The target is a bacterial protein containing a ribbon-helix-helix domain. The site of interest is largely helical, mixing hydrophobic patches with charged side chains and extending into neighboring strands and loops.

Target sequence: MCHIFAGQNPENYAFETRSIRLMGHTTSIRLESKFWEVLEKISASQNLTMAKFVSQLYEEALDIHGEITNFASLLRCCCINFLEPEFNHSQLVEESGARSSGFAASA

The starting design, a 92-residue minibinder with four helices: SEEKKARVEKMVKRTEELFKGDPAHGAIIAIEITELFGELEMAIERTKKLIRLLEEGRTKMPPEEAKLKMAQAKQHLKELEAELAEEEAANQ

Predicted structure:
């Protein structure tokens, strides 16, 4: 039995909220459970804890763009892009815009 | 920009595959991705797809939530189309 989202529950893509310290502040981040799983894999591939990888990504995004309007979206993109042969989170952050309509977040 | 557009399209297609069990949710994330990268035409296409999926009941959302999301998507589509028209006019 092969499930892309083996950890999915009946609510399909159940959200998990985790608290991560970003720039000295505890921030609650809500993502689908599958994306937390992928973030663990990305972090391990870079010899980092998930919390450290996430905080470094946040700081890099701030350094490049001066602000972050939808960090959860950036994390989802990072997870989705991880399956590419040429994964590069720094390039993804640099190429992303700061645009956020709030549409998906208000769902 | 053609290279960026191609990468965004790959991410959208991967998202749709990962969420094929809940196509409306996959479309919502795809809209988020396309907007994050400023790909307005793709965002419009995925917003239209979301509306069609919701009209067809292809969602795990409760009916009242789906009705609200569909109204939000229709309004969002109008906003995206207006933004694209403004960009196209500015580039003429």
């Amino acid at each position: 039995m092969c499930h892309i989202f083996a950890g999915q529950n009946p609510e399909n893509y159940a959200f998990e909220t985790r608290s991560i310290r970003l720039m000295g502040h505890t921030t609650s981040i809500r993502l689908e459970s599958k994306f937390w799983e992928v973030l663990e894999k990305i972090s391990a591939s870079q010899n980092l804890t998930m919390a450290k990888f996430v905080s470094q990504l946040y700081e890099e995004a701030l350094d490049i763009h001066g602000e972050i309007t939808n960090f959860a979206s950036l994390l989802r993109c990072c997870c989705i892009n991880f399956l590419e042969p040429e994964f590069n989170h720094s390039q993804l952050v640099e190429e992303s815009g700061a645009r956020s309509s709030g549409f998906a977040a208000s769902a | 920009s053609e290279e960026k557009k191609a990468r965004v399209e790959k991410m959208v297609k991967r998202t749709e595959e990962l969420f094929k069990g809940d196509p409306a949710h996959g479309a919502i994330i795809a809209i988020e991705i396309t907007e994050l990268f400023g790909e307005l035409e793709m965002a419009i296409e995925r917003t239209k797809k979301l509306i069609r999926l919701l009209e067809e009941g292809r969602t795990k959302m409760p009916p009242e939530e789906a009705k609200l999301k569909m109204a939000q998507a229709k309004q969002h589509l109008k906003e995206l189309e207006a933004e694209l028209a403004e960009e196209e006019a500015a580039n003429q």

Every structure and binding outcome here is a computational prediction, and nothing has been measured. Each step makes two substitutions in the reference, meaning the best design so far, and they carry forward only if the variant improves on it.

Is changing F to W at position 37 and H to I at position 76 tolerated without loss of affinity? The binder's F37, in helix 2, rests against target C77, L92, E95 and S96, while its H76, in helix 4, meets target F103. No, predicted affinity falls sharply. The variant has no reliable placement on the target. Tryptophan may be too bulky here, though either substitution could be responsible.

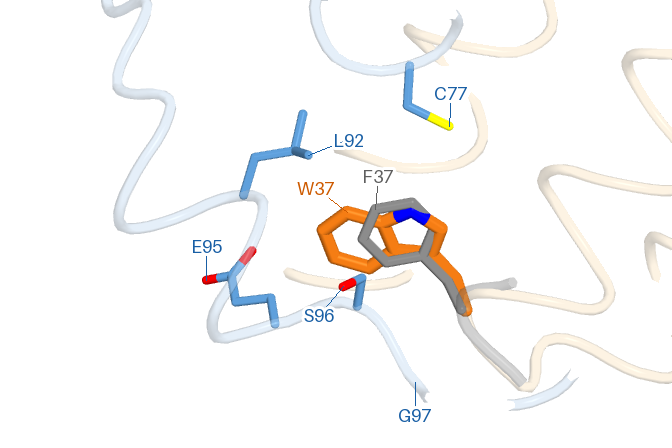
F to W at position 37, overlaid on the reference pose, with the old side chain gray, the new one orange, and target C77, L92, E95 and S96 blue. Throughout, dashed lines are the polar contacts of just the one model drawn; only those that persist from model to model count as bonds in the text.

Does changing L to P at position 40 and Q to M at position 72 damage the interface? In helix 3, binder L40 only grazes target R99, and in helix 4, Q72 brushes target F103 and S106. Yes, binding likely suffers. No convincing complex emerges, perhaps because proline, which cannot donate a backbone hydrogen bond, disturbs helix 3.

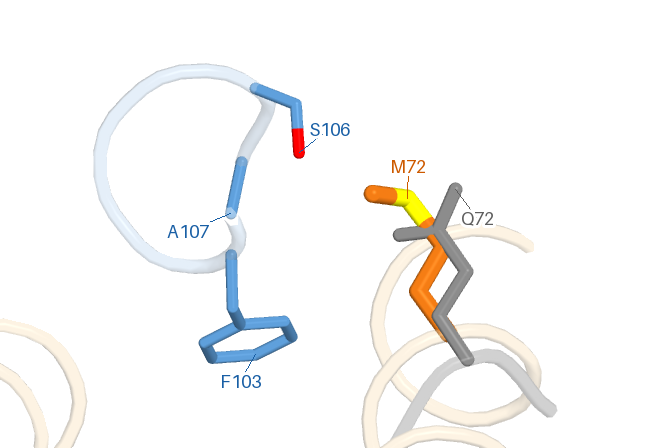
Q to M at position 72, beside target F103, S106 and A107.

Does a variant with K to R at position 4 and L to T at position 40 bind less or more avidly than the reference? Binder K4, in helix 1, lies just within reach of target E95, as L40 does of target R99. Much more avidly, the prediction says, and this becomes the reference.

Both new side chains make only glancing contact, R4 with target F87 and E95, and T40 with target R99. Elsewhere, binder R7 trades its salt bridge to target E95 for packing against E86 and F87, binder K10 reaches target E86, and binder R14 leaves target I80 and L83. The gain may come from this resettling of helix 1, but neither substitution can be credited alone.

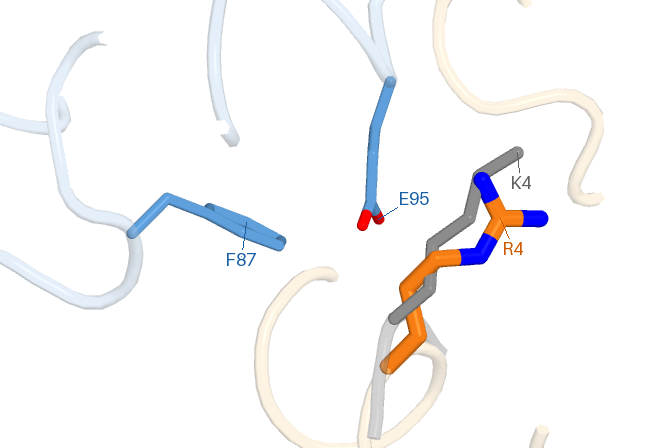
K to R at position 4, beside target F87 and E95.

Suppose K to R at position 10 and L to F at position 36 are introduced: what happens to binding? Binder K10, in helix 1, leans on target E86. Binder L36, in helix 2, touches target S73 and S96 and shares a backbone hydrogen bond with A98. Binding likely improves, and both substitutions join the reference.

R10 adds a salt bridge to target E86, and F36 spreads across target S73, L74, C77, E95 and S96. Better charge pairing, a ring that fills more space, or both may outweigh the packing lost elsewhere, such as that of binder I33 on target C77.

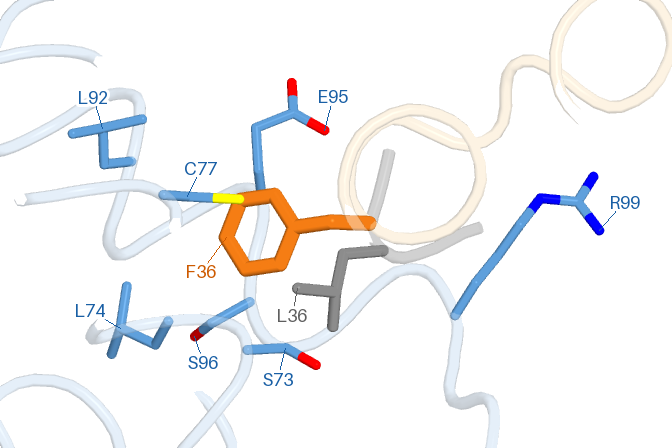
L to F at position 36, among target S73, L74, C77, E95 and S96.

Does changing G to W at position 38 and A to Q at position 73 raise, lower or preserve binding? Binder G38 sits in a loop without lasting target contact, while A73, in helix 4, lies against target F103. It lowers predicted binding greatly. The binder's placement becomes uncertain, suggesting that at least one of these positions needs to stay small.

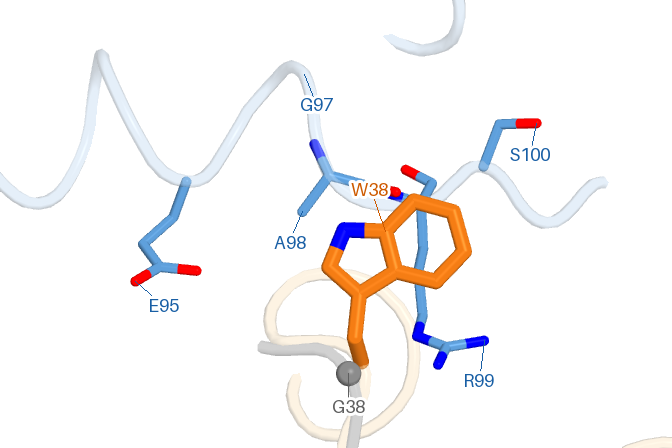
G to W at position 38, overlaid on the reference pose near target E95, G97 and R99.

Can the binder take R to I at position 14 and F to L at position 37 without losing affinity? Its R14, in helix 1, forms a salt bridge with target E84, and its F37 now touches target F87, L92 and E95. No, predicted affinity drops. I14 meets target I80, L83 and E84 with no charge to offer, while L37 contacts target C77 and S96 instead. Losing either the salt bridge or the aromatic packing could explain the decline.

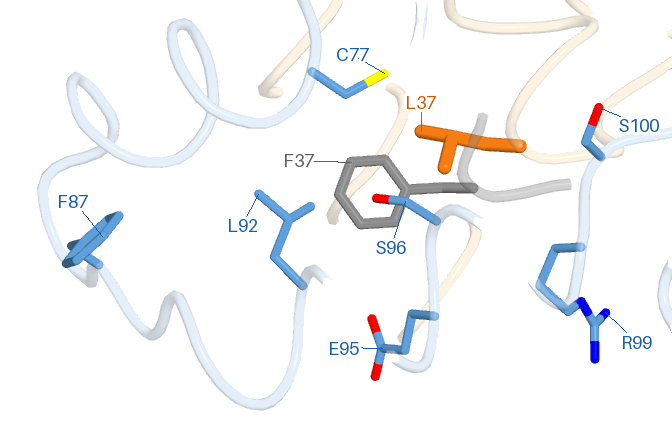
F to L at position 37, among target C77, F87, L92, E95 and S96.

Is the interface harmed by V to A at position 8 and E to D at position 83? Binder V8, in helix 1, touches target F87, and binder E83, in helix 4, pairs with target R99. Yes, binding likely suffers badly. No dependable bound arrangement appears. Both side chains get shorter, so either may fall short of its partner.

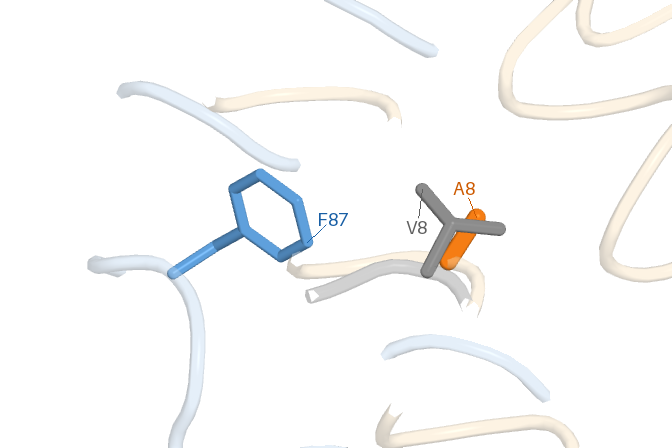
V to A at position 8, overlaid on the reference pose beside target F87.

With F to L at position 36 and T to L at position 40, is binding less or more avid? Binder F36 covers the target patch around L74 and C77, while T40 has no consistent partner. Far less avid, by prediction. L36 touches target C77 and S96 and regains the backbone bond to A98, but misses S73, L74 and E95. Binder R4 and R7 lose contacts too. Both substitutions restore starting residues, suggesting that the earlier gains do not rest on the new arginines alone.

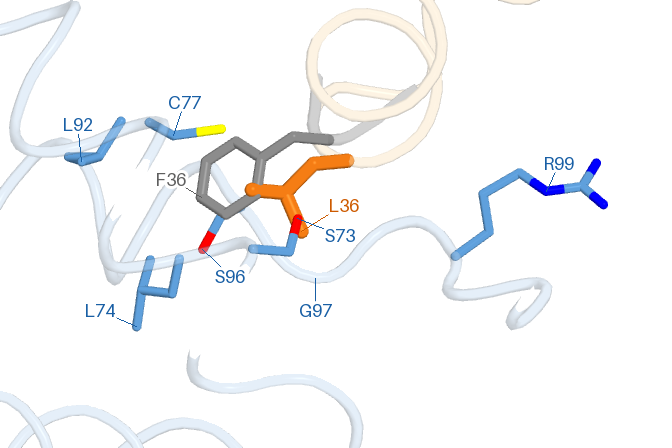
F to L at position 36, among target S73, L74, C77 and S96.

What would happen with H to T at position 25 and E to Q at position 32, both in helix 2? Binder H25 touches target F15 and hydrogen-bonds to target E32. The binder's own E32 hydrogen-bonds to target S73, touches A104 and forms a salt bridge with R76. Binding would probably weaken greatly. The variant finds no clear seat, plausibly because glutamine lacks the charge or threonine lacks histidine's reach.

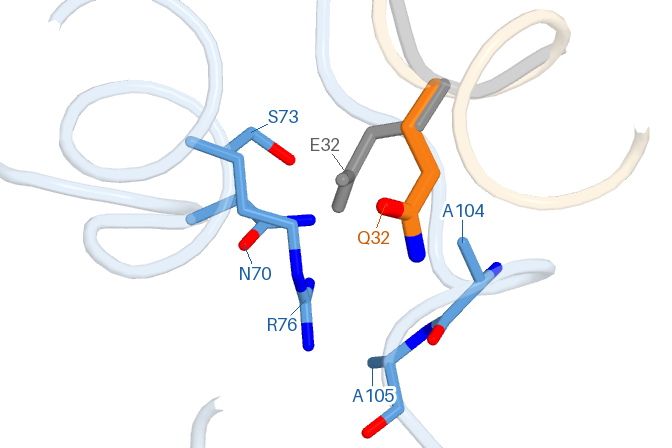
E to Q at position 32, overlaid on the reference pose near target S73, R76 and A104.

Is binding raised, lowered or preserved by E to K at position 32 and F to M at position 36? Binder E32 pairs with target R76, and binder F36 lies nearby on target S73, L74 and C77. It is predicted to be much lower. No trustworthy complex results. Lysine may be repelled by the target's arginine, and methionine may poorly replace a flat ring.

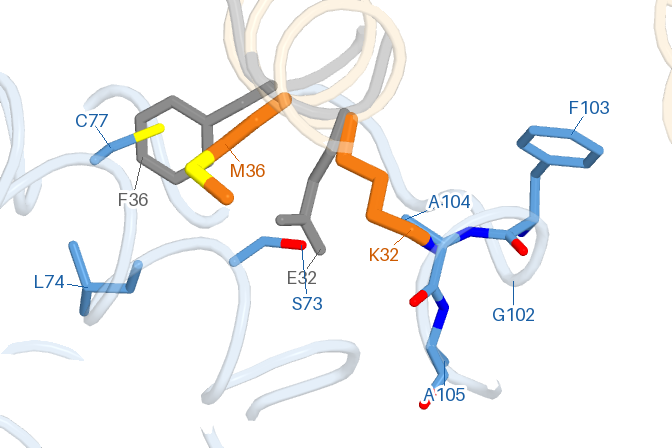
F to M at position 36 and E to K at position 32, overlaid on the reference pose near target S73, L74, C77 and A104.

Are K to G at position 60 and E to D at position 83 tolerated? Binder K60 is a loop residue with no regular target contact, and E83 pairs with target R99. No, much of the predicted affinity is lost. D83 keeps the salt bridge and G60 remains uninvolved, so local contacts do not explain the result. Farther away, binder R7 leaves target E86 and F87 and replaces binder R4 as the partner of target E95.

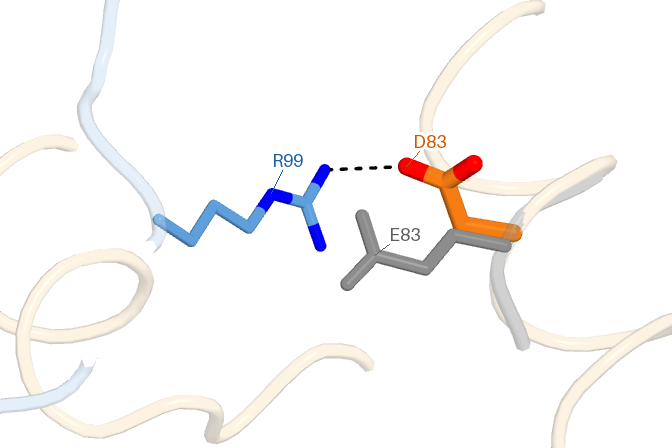
E to D at position 83, beside target R99.

Would R to L at position 10 and E to P at position 17 damage the interface? Both are in binder helix 1, where R10 pairs with target E86 and E17 has no stable target partner. Yes, binding likely suffers severely. The bound position is unresolved. Leucine cannot form the salt bridge, and proline may kink the helix.

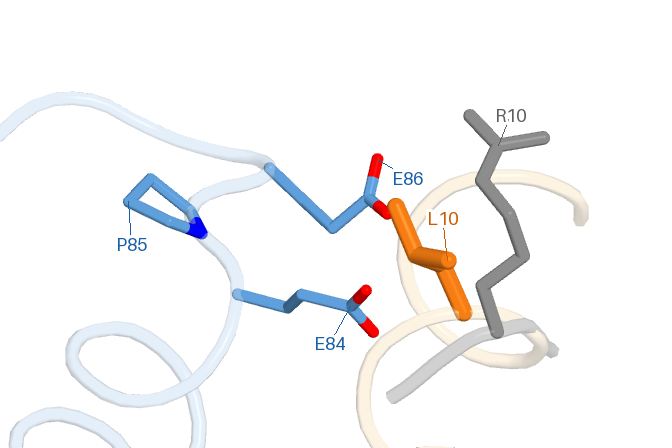
R to L at position 10, overlaid on the reference pose near target E84, P85 and E86.

Does the binder hold less or more avidly with R to K at position 7 and H to I at position 76? Its R7 lies along target E86 and F87, and its H76 against target F103. Much less avidly, as modelled. K7 only skims target N81, I76 loses F103, and other helix 1 contacts slip. Both variants containing I76 fare poorly, which hints at a preference for histidine without isolating it.

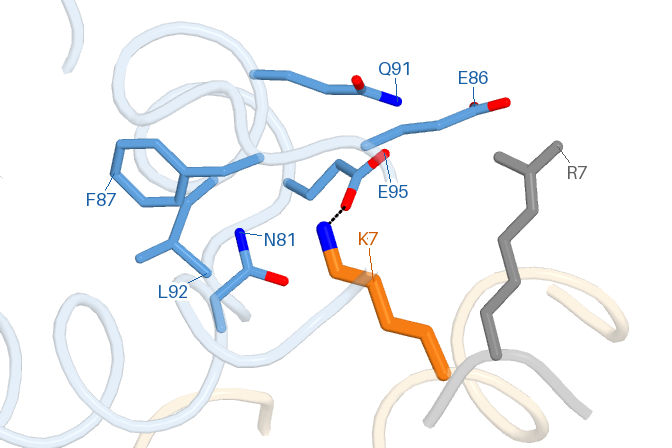
R to K at position 7, near target N81, E86 and F87.

Suppose the binder receives M to V at position 11 and E to S at position 32: how does binding respond? Its M11, in helix 1, nestles among target I80, N81, E86 and F87, while its E32 engages target S73 and R76. It probably weakens a great deal. No credible docking emerges. Valine may be too short for methionine's niche, and serine offers the target's arginine no opposite charge.

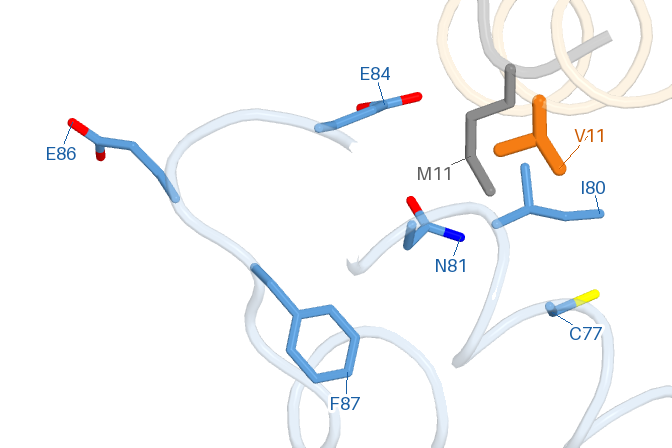
M to V at position 11, among target I80, N81, E86 and F87.

Do F to V at position 37 and G to E at position 38 raise, lower or preserve binding? Binder F37 contacts target F87, L92 and E95, while G38 has no fixed partner. They lower expected binding steeply. The variant cannot be placed with confidence, perhaps because valine leaves a hydrophobic gap or the loop needs glycine's flexibility.

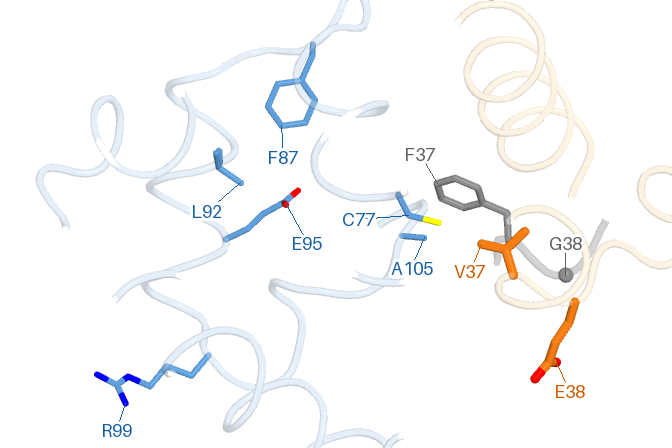
F to V at position 37 and G to E at position 38, near target F87, L92, E95 and R99.

Does affinity survive R to L at position 10 and A to R at position 73? Binder R10 pairs with target E86, and binder A73 sits against target F103. No, predicted affinity falls a long way. Neither new residue keeps a lasting contact, and the binder shifts on the target. The missing salt bridge, crowding near F103, or both may be responsible.

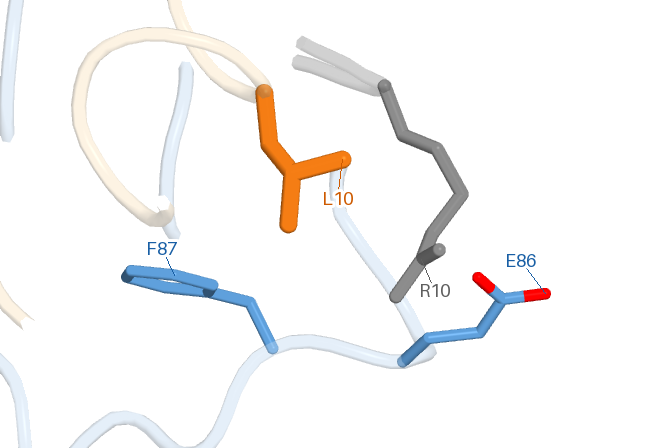
R to L at position 10, beside target E86 and F87.

Does the interface suffer from R to E at position 10 and E to Q at position 65? Binder R10 bridges to target E86, whereas E65, in helix 4, makes no persistent target contact. Yes, the predicted damage is large. E10 merely brushes target E84, Q65 stays uninvolved, and binder R7 and V8 lose target F87. Repulsion between E10 and this acidic target loop is a plausible cause.

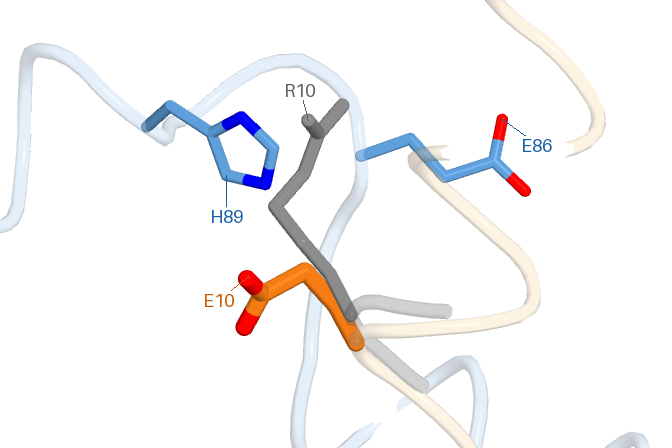
R to E at position 10, near target E86 and H89.

Is a variant with R to K at position 14 and I to V at position 29 less or more avid than the reference? Binder R14 pairs with target E84, and I29, in helix 2, touches target R76. More avid, according to the prediction, so it becomes the reference.

K14 lies against target L83 and E84 without the salt bridge, and V29 meets target F35. Binder L18 also gains target L83, and binder I33 regains target C77. One or both smaller side chains may let the hydrophobic surfaces fit together better.

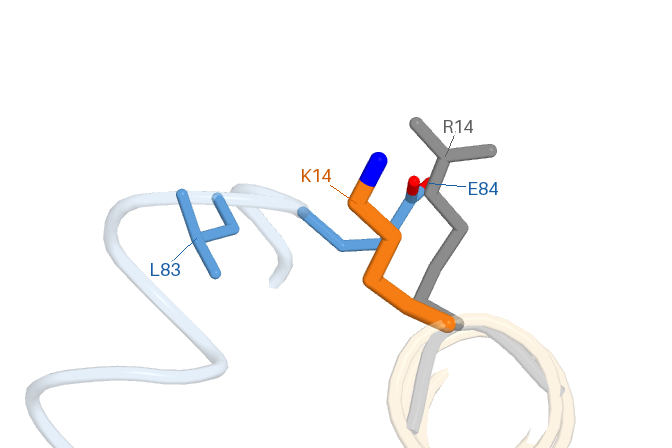
R to K at position 14, beside target L83 and E84.

That design is the best overall, with far better predicted binding than the start. It carries the new residues R4, R10, K14, V29, F36 and T40.

Final sequence: SEERKARVERMVKKTEELFKGDPAHGAIVAIEITEFFGETEMAIERTKKLIRLLEEGRTKMPPEEAKLKMAQAKQHLKELEAELAEEEAANQ

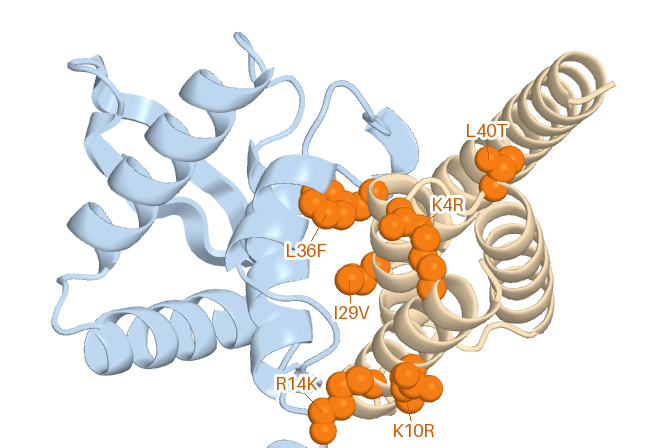
The final complex, with the target pale blue, the binder pale orange, and side chains that differ from the start as orange spheres.

The predictions favor a binder whose first helix brings positive and hydrophobic side chains to the target's acidic loop and its surroundings. Binder R4 and R10 pair with target E95 and E86, binder R7, V8 and M11 gather around target F87, and binder K14 lies on target L83 and E84.

In helix 2, they favor an acidic residue at position 32 facing target R76, and phenylalanines at 36 and 37 covering the target surface around C77, F87 and L92. Binder H25 supplies a hydrogen bond to target E32, and compact V29 meets target F35. Target F103 is enclosed by binder I31, L50 and helix 4, including small A73 and the H76 ring.

Because the substitutions come in pairs, rules for single positions remain inferences. Still, the predictions argue against removing or reversing the charges at binder positions 10 and 32, replacing either helix 2 phenylalanine, adding bulk at 38 or 73, shortening E83, or putting proline in a helix.